The starting design is a helical minibinder of 92 residues, set against bacterial large ribosomal subunit protein bL17.

Target sequence: MRHQKHKYRIGNGPAHRVSLMKNLAIEVIDHGKIKTTVTKCKAIKPYVEKLITIAKEDTVANRRLAFKKLNNKEAVQKLFTDVAPKFKDRNGGYTRIMKMADARVGDNAPMAYIALVD

Starting design: PSEAERLAMMLDEAMKEKDPFYAVNVLFEMYKGGDPEKIRLAREVLKKHADDKEMLQNIDDSLEDAIDMSALYDEDEMRTIRAIRKFVRSLQ

Here is the predicted structure of the unmutated complex.
């Protein structure tokens, strides 16, 4: 694409980092939990929780807003039909982070699970 | 053209092409480091396109996503992101 040649001089921008994390947020929606670094879990937690708050009211406007954030129609469908209804009577606290023990050999990055609360 | 002018041309292209991903990345490059000329030119380009409210909203949304994921950024980066968002919101 023409503008990609001009963009080549802009290194790792903030929008690029966010786009990489959106795939992890989709995995939480699809599977209920993921294992990744503590930093990535902390990054996606408020993002996933905001999506769940949006999805508690199933309207065309809210589906468009969720799609704008996720850019994945299957994830939006699951968010609205399967995930958000579970939290109808809860205000916030939809995910928890569970840090892994530090006994992992050969891996310096601290690891955690982020999971939807039951 | 100067580095500031070249970046301003890239931002203008991003706005014309309605590419908020590219616009945010160019804005960040122009704002980081605090160079008044780069910031002035970034603001002038955004003002030139201020009637494109959908594009400004898309830029704002991208910056909001970054702020929501604040753990990805150090303090200087987050300060830069918030400064850009403050100006973008002033045009809406």
């Amino acid at each position: 694409m023409r503008h990609q040649k001009h963009k080549y001089r802009i290194g790792n921008g903030p929008a690029h980092r966010v786009s990489l994390m959106k795939n992890l947020a989709i995995e939480v929606i699809d599977h209920g939990k993921i294992k990744t670094t503590v930093t990535k879990c902390k990054a996606i937690k408020p993002y996933v929780e905001k999506l769940i708050t949006i999805a508690k009211e199933d309207t065309v406007a809210n589906r468009r807003l969720a799609f704008k954030k996720l850019n994945n129609k299957e994830a939006v469908q699951k968010l609205f039909t399967d995930v958000a209804p579970k939290f109808k009577d809860r205000n916030g606290g939809y995910t928890r982070i569970m840090k892994m023990a530090d006994a992992r050999v050969g891996d310096n990055a601290p690891m955690a699970y982020i999971a939807l609360v039951d | 053209p100067s580095e500031a002018e070249r970046l301003a041309m890239m931002l203008d292209e991003a706005m014309k092409e309605k590419d908020p991903f590219y616009a945010v990345n160019v804005l960040f490059e122009m704002y980081k480091g605090g160079d008044p000329e780069k910031i002035r030119l970034a603001r002038e380009v955004l003002k030139k396109h201020a009637d494109d409210k959908e594009m400004l909203q898309n830029i704002d949304d991208s910056l909001e996503d970054a702020i929501d994921m604040s753990a990805l950024y150090d303090e200087d980066e987050m300060r830069t992101i918030r400064a850009i968002r403050k100006f973008v919101r002033s045009l809406q």

The binder's second helix lies along the target's Ile10 to His16. Its fourth helix presents acidic side chains to the target's Lys22, Lys50, Lys68 and Lys69. The loop that follows rests against target helices around Arg17, Met21 and Ala43, and the fifth helix reaches target Pro14 and Arg17. All structures and effects on binding here come from computation, so they are plausible estimates rather than measurements.

## Mutant 1

Q: What does Tyr22Trp do in the binder's second helix?

A: The mutant is about level with the start by the score. Tyrosine lies against target His6 and Lys7, while tryptophan finds no lasting partner. Those contacts therefore seem to contribute little. Tyr22 stays.

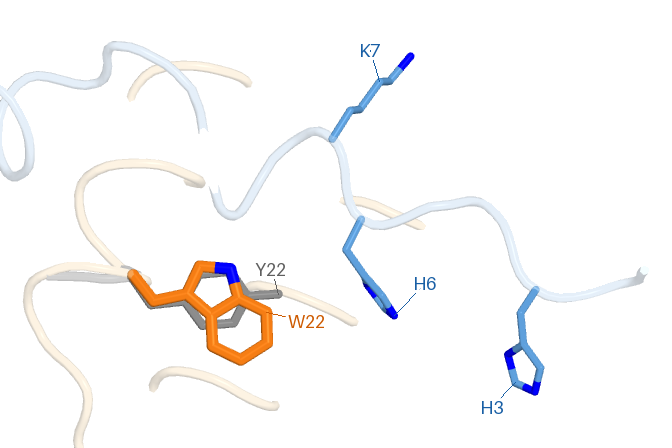
Tyr22Trp near target His6 and Lys7, with the old side chain gray, the new one orange and target residues blue. Only one of the repeated predictions is pictured each time, with dashes for its possible hydrogen bonds; the description keeps to bonds found in a majority of the models.

## Mutant 2

Q: How does Phe21Asn, in the same helix, fare?

A: It is predicted to bind more tightly. Phenylalanine touches target Ala15 and His16, and asparagine keeps only Ala15. A small polar group may suit this spot better than a ring, though the contacts alone do not explain the gain. This becomes the best design so far.

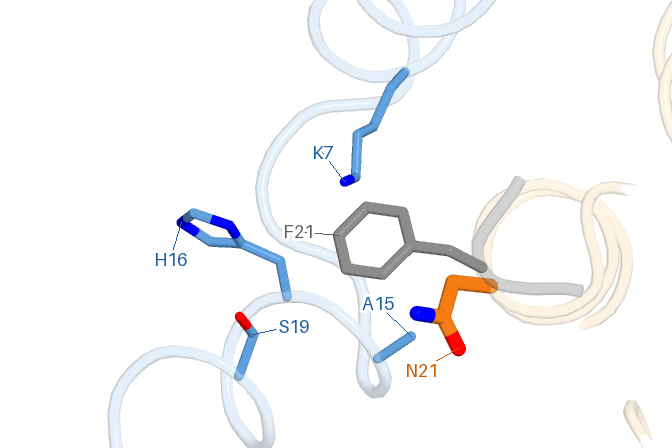
Phe21Asn with target Lys7, Ala15, His16 and Ser19.

## Mutant 3

Q: What follows from pairing Glu13Asp with Asp61Glu?

A: The modelled interaction is essentially unchanged. Binder position 13, in the first helix, only grazes the target's N-terminus with either residue. In the fourth helix, the longer Glu61 keeps the salt bridge to target Lys68 and also leans against it. Both substitutions conserve charge, which may explain the tie. Neither is kept.

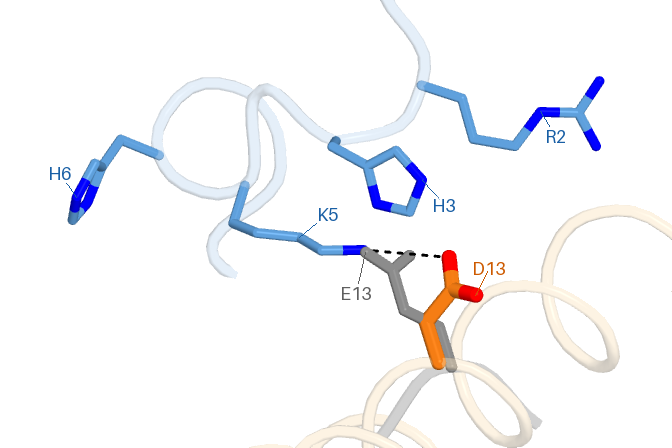
Glu13Asp with target Arg2, His3, Lys5 and His6.

## Mutant 4

Q: What happens with Glu17Asp and Met69Lys together?

A: The mutant underperforms badly in silico, and the model can no longer place it reliably on the target. Binder Glu17, in the first helix, only brushes target Arg2 and His3, whereas loop residue Met69 nestles among target Val18, Met21, Ala43 and Tyr47. A charge in that hydrophobic patch is the likelier cause, but the substitutions are not tested apart. Both are dropped.

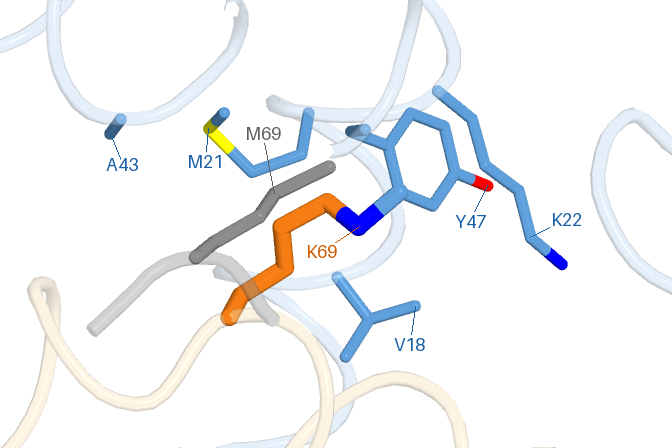
Met69Lys with target Val18, Met21, Lys22, Ala43 and Tyr47.

## Mutant 5

Q: Does Arg6Ile, in the first helix, make a difference?

A: No appreciable change in binding is predicted. Arginine has no lasting target contact, while isoleucine meets target Tyr8, as does binder Glu3. Meanwhile binder Met10 and Val26 leave target Ile10, so gains and losses may cancel. Arg6 remains.

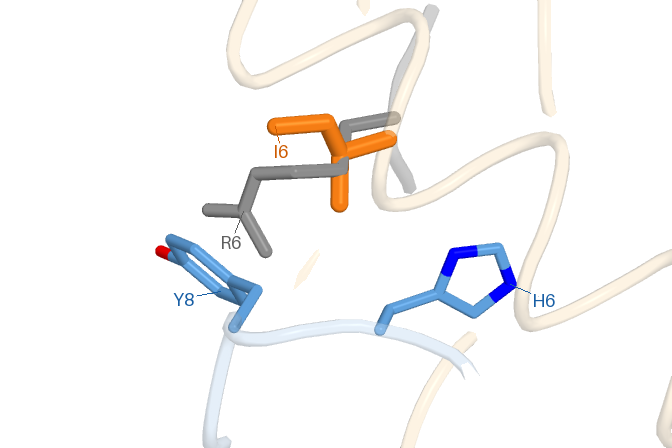
Arg6Ile with target His6 and Tyr8.

## Mutant 6

Q: How does the binder take Asp19Thr with Leu72Trp, both in loops?

A: The modelled interaction gets weaker. In the best design so far, position 19 has no stable target contact, and threonine adds none. Binder Leu72 fits against target Arg17, Met21 and Ala43, and its backbone hydrogen-bonds to Arg17. Tryptophan spreads to target Thr39 and Lys40 but loses that bond, perhaps because its bulk shifts the loop. Neither substitution is adopted.

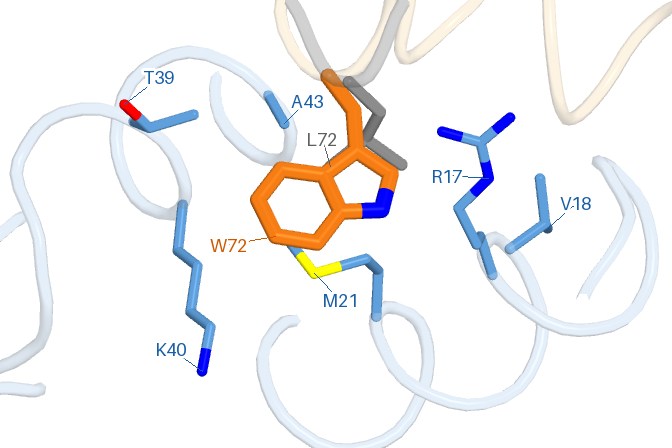
Leu72Trp with target Arg17, Val18, Met21, Thr39, Lys40 and Ala43.

## Mutant 7

Q: What is the effect of Asp68His in the fourth helix?

A: It is expected to hurt greatly. Aspartate lies against target Lys50 and forms a salt bridge with it, whereas histidine only skims target Ala43, Pro46, Tyr47 and Lys69. Binder Glu64 loses its bridge to Lys50 too, and the first helix rearranges its contacts. This lysine-rich surface apparently needs the negative charge, so Asp68 stays.

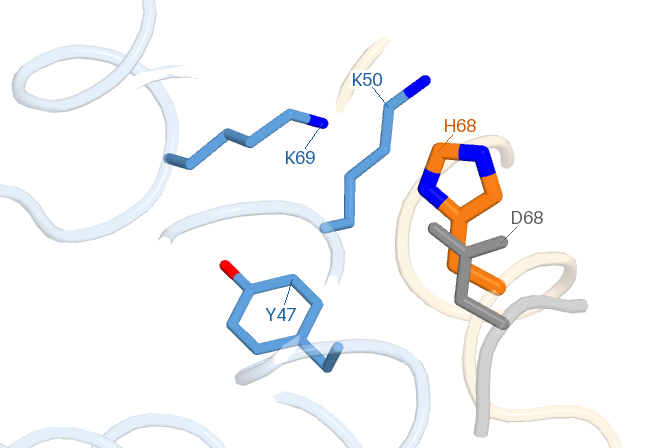
Asp68His with target Tyr47, Lys50 and Lys69.

## Mutant 8

Q: What comes of combining Leu72Phe with Glu77Arg?

A: The pair is far inferior by the score. Binder Phe72 retains target Met21 and Ala43 but loses both packing and the backbone hydrogen bond to target Arg17. In the fifth helix, Arg77 replaces a salt bridge to that same arginine with a nearby like charge. Binder Asn58 also lets go of target Lys68. Either substitution could be costly, and both are discarded.

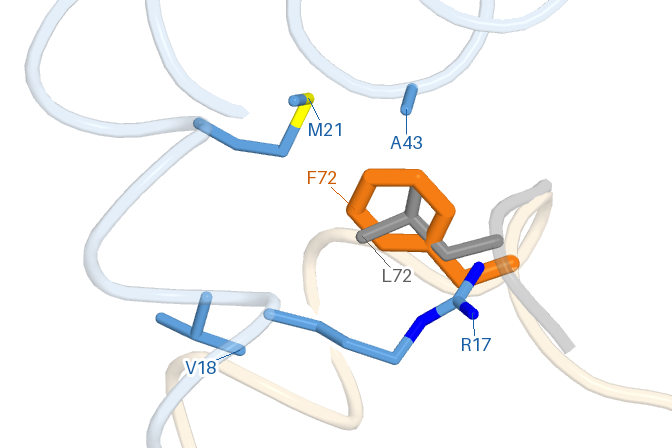
Leu72Phe with target Arg17, Val18, Met21 and Ala43.

## Mutant 9

Q: How does Asn25Phe play out in the second helix?

A: This mutant is predicted to bind more weakly. Asparagine sits against target Ile10 and Gly13 and hydrogen-bonds to the backbone of target Ala15. Phenylalanine cannot make that bond and touches target Tyr8 instead, while binder Met10 and Val26 lose target Ile10. The site seems to need a polar partner for the backbone. The substitution is dropped.

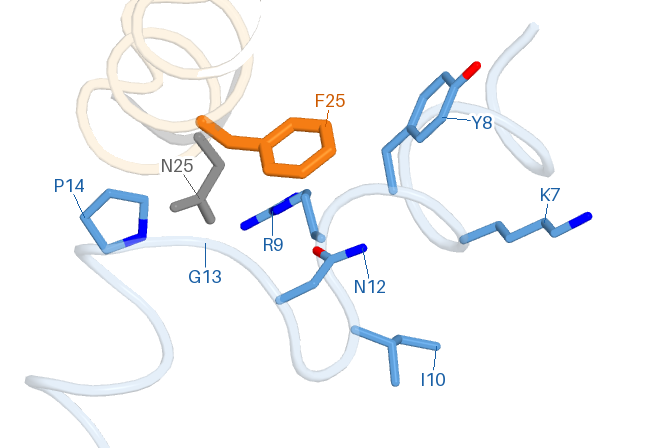
Asn25Phe with target Tyr8, Ile10, Gly13 and their neighbours.

## Mutant 10

Q: What does Asp19Asn do to the loop before the second helix?

A: The prediction hardly moves. Neither side chain holds a target contact, and binder Val26 slips off target Ile10 at no evident cost. The charge at binder position 19 appears dispensable, but Asp19 is retained.

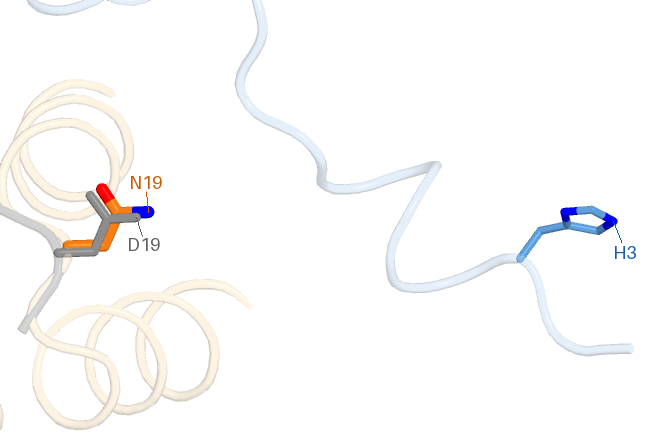
Asp19Asn with target His3.

## Mutant 11

Q: How does Leu72Asp compare with the best design so far?

A: It underperforms in silico. Aspartate keeps the backbone hydrogen bond to target Arg17, gains a salt bridge to it and still touches target Met21. However, it no longer packs against Arg17 or target Ala43. The new charge pair apparently cannot repay the lost hydrophobic fit, so Leu72 stays.

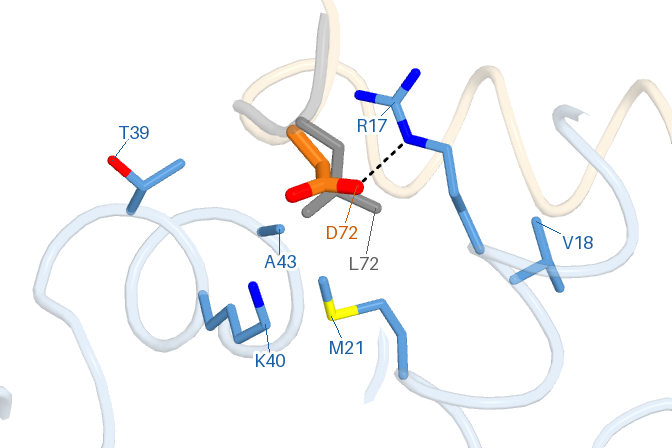
Leu72Asp with target Arg17, Met21, Ala43 and nearby residues.

## Mutant 12

Q: And Leu72His, at the same loop position?

A: The modelled interaction gets much weaker. Histidine preserves the backbone hydrogen bond and the contacts with target Arg17 and Met21, but misses target Ala43. A flat, polar ring probably fits less well than branched leucine, though the contacts hardly account for so large a drop. It is not kept.

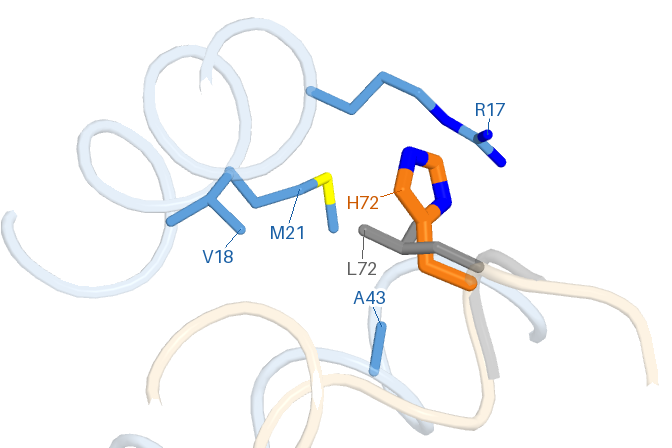
Leu72His with target Arg17, Val18, Met21 and Ala43.

## Mutant 13

Q: What results from Asn21Trp together with Leu72Phe?

A: Much weaker binding is predicted. Binder Trp21 extends beyond target Ala15 to Ser19 and Lys22. Binder Phe72 touches target Arg17 and Met21 but lacks the backbone hydrogen bond, and both it and binder Ala71 lose target Ala43. The loss fits the other results at position 72, although a ring at 21 may also contribute. Both are set aside.

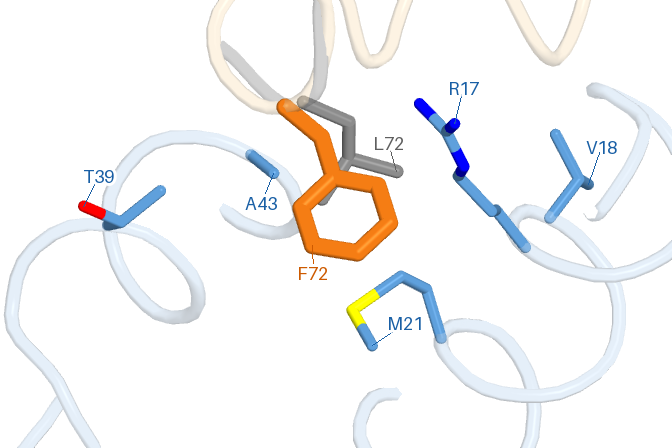
Leu72Phe with target Arg17, Val18, Met21, Thr39 and Ala43.

## Mutant 14

Q: What does Asn25Asp change in the second helix?

A: It is expected to help. Like asparagine, aspartate touches target Gly13 and hydrogen-bonds to the backbone of target Ala15. It also bonds to the backbone of target His16 and trades packing against target Ile10 for Ala15. These residues lie at the start of a target helix, where exposed backbone NH groups welcome a carboxylate, which plausibly explains the gain. Now carrying Asn21 and Asp25, this is the best design so far.

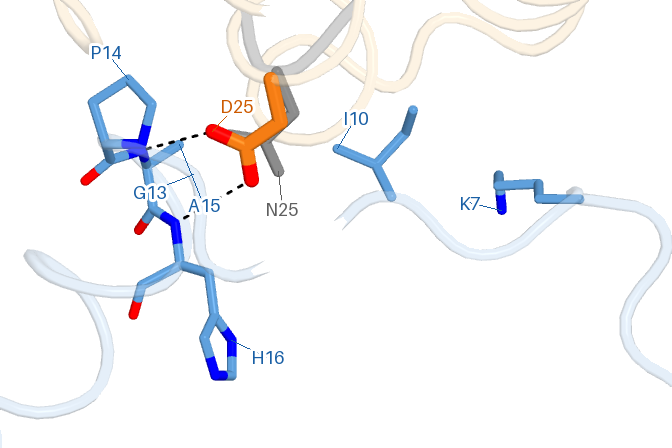
Asn25Asp with target Gly13, Pro14, Ala15, His16 and nearby residues.

## Mutant 15

Q: How does Arg6Ile behave now that the binder has Asp25?

A: Once again it roughly ties by the score. Arginine holds no target contact, and isoleucine only glances off target Tyr8. This first-helix position seems peripheral, and Arg6 stays.

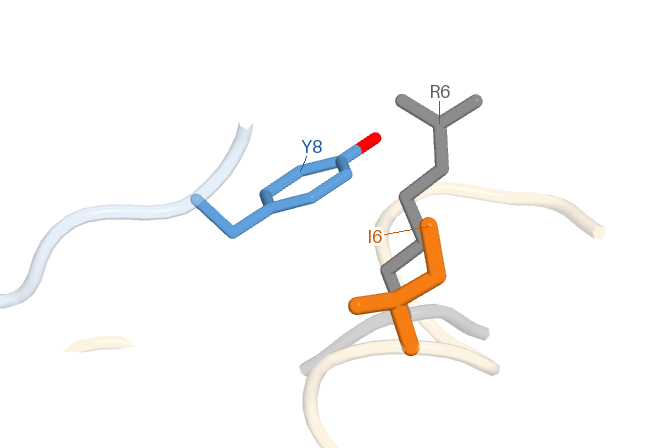
Arg6Ile with target Tyr8.

## Mutant 16

Q: What do Phe28His and Tyr73Phe do together?

A: The pair outperforms the best design so far in silico. In the second helix, His28 rests on target Pro14 as phenylalanine did. In the loop, Phe73 gives up tyrosine's hydrogen bond to the Pro14 backbone, keeps its packing against target Pro14 and Arg17, and adds target Val18. Binder Leu72 also shifts its packing from Arg17 to Val18. A snugger hydrophobic fit may be responsible, but neither substitution can be credited alone. Both are carried forward.

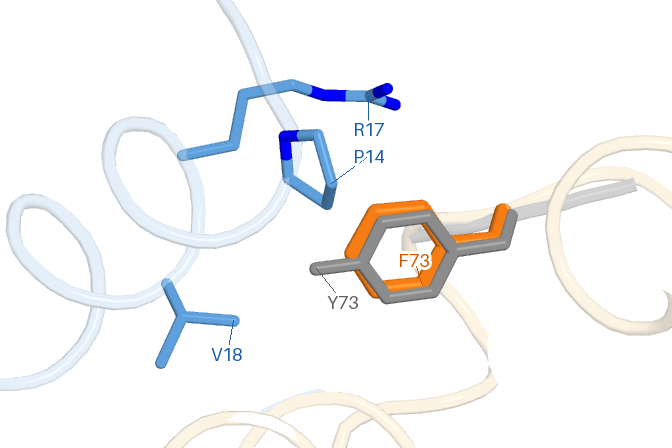
Tyr73Phe with target Pro14, Arg17 and Val18.

## Mutant 17

Q: What is the outcome of Glu17Tyr in the first helix?

A: Predicted binding stays about the same. Glutamate only just reaches target Lys5, and tyrosine makes no lasting contact, so there seems little to gain or lose here. Glu17 is retained.

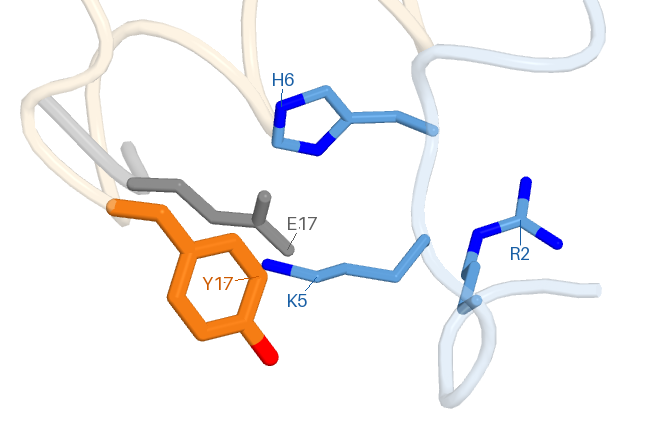
Glu17Tyr with target Arg2, Lys5 and His6.

## What the target wants

The overall best is mutant 16, which combines Phe21Asn, Asn25Asp, Phe28His and Tyr73Phe. It is far superior to the start by the score, and its interface is modelled with confidence.

Final design: PSEAERLAMMLDEAMKEKDPNYAVDVLHEMYKGGDPEKIRLAREVLKKHADDKEMLQNIDDSLEDAIDMSALFDEDEMRTIRAIRKFVRSLQ

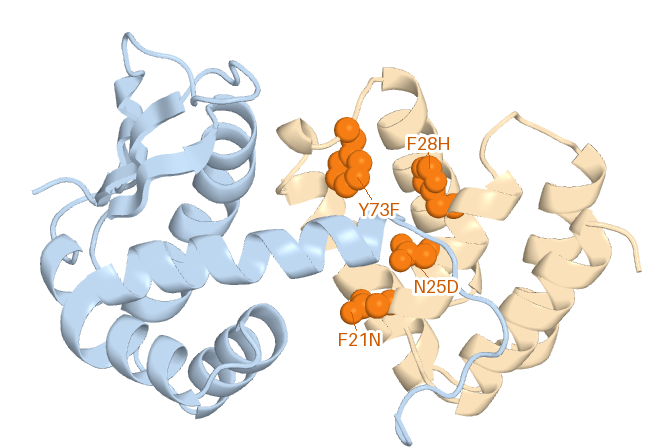
The whole final complex, with the target pale blue, the binder pale orange and the side chains that differ from the start as orange spheres.

The predictions favor a hydrophobic binder loop, with Met69, Leu72 and Phe73 covering target Pro14, Val18, Met21, Ala43 and Tyr47. Leucine is preferred at 72, where it combines packing against Ala43 with a backbone hydrogen bond to target Arg17. Every replacement tried loses one or both.

Around that patch, the predictions favor acids. Binder Asp68 pairs with target Lys50, and binder Asp61, Glu64, Asp65 and Glu77 meet the surrounding lysines and Arg17, though only Asp68 is tested alone. On the second helix, they favor Asp25 facing the backbone of target Ala15 and His16, a small polar Asn21, and His28 against target Pro14, which is tested only alongside Phe73.

They argue against rings at binder positions 21, 25 and 72, an acid at 72, and removing the charge at 68. Positive charges at 69 and 77 also look risky, on the evidence of paired substitutions. The changes tried at binder positions 6, 13, 17, 19 and 22, near the target's N-terminal stretch, offer no predicted gain.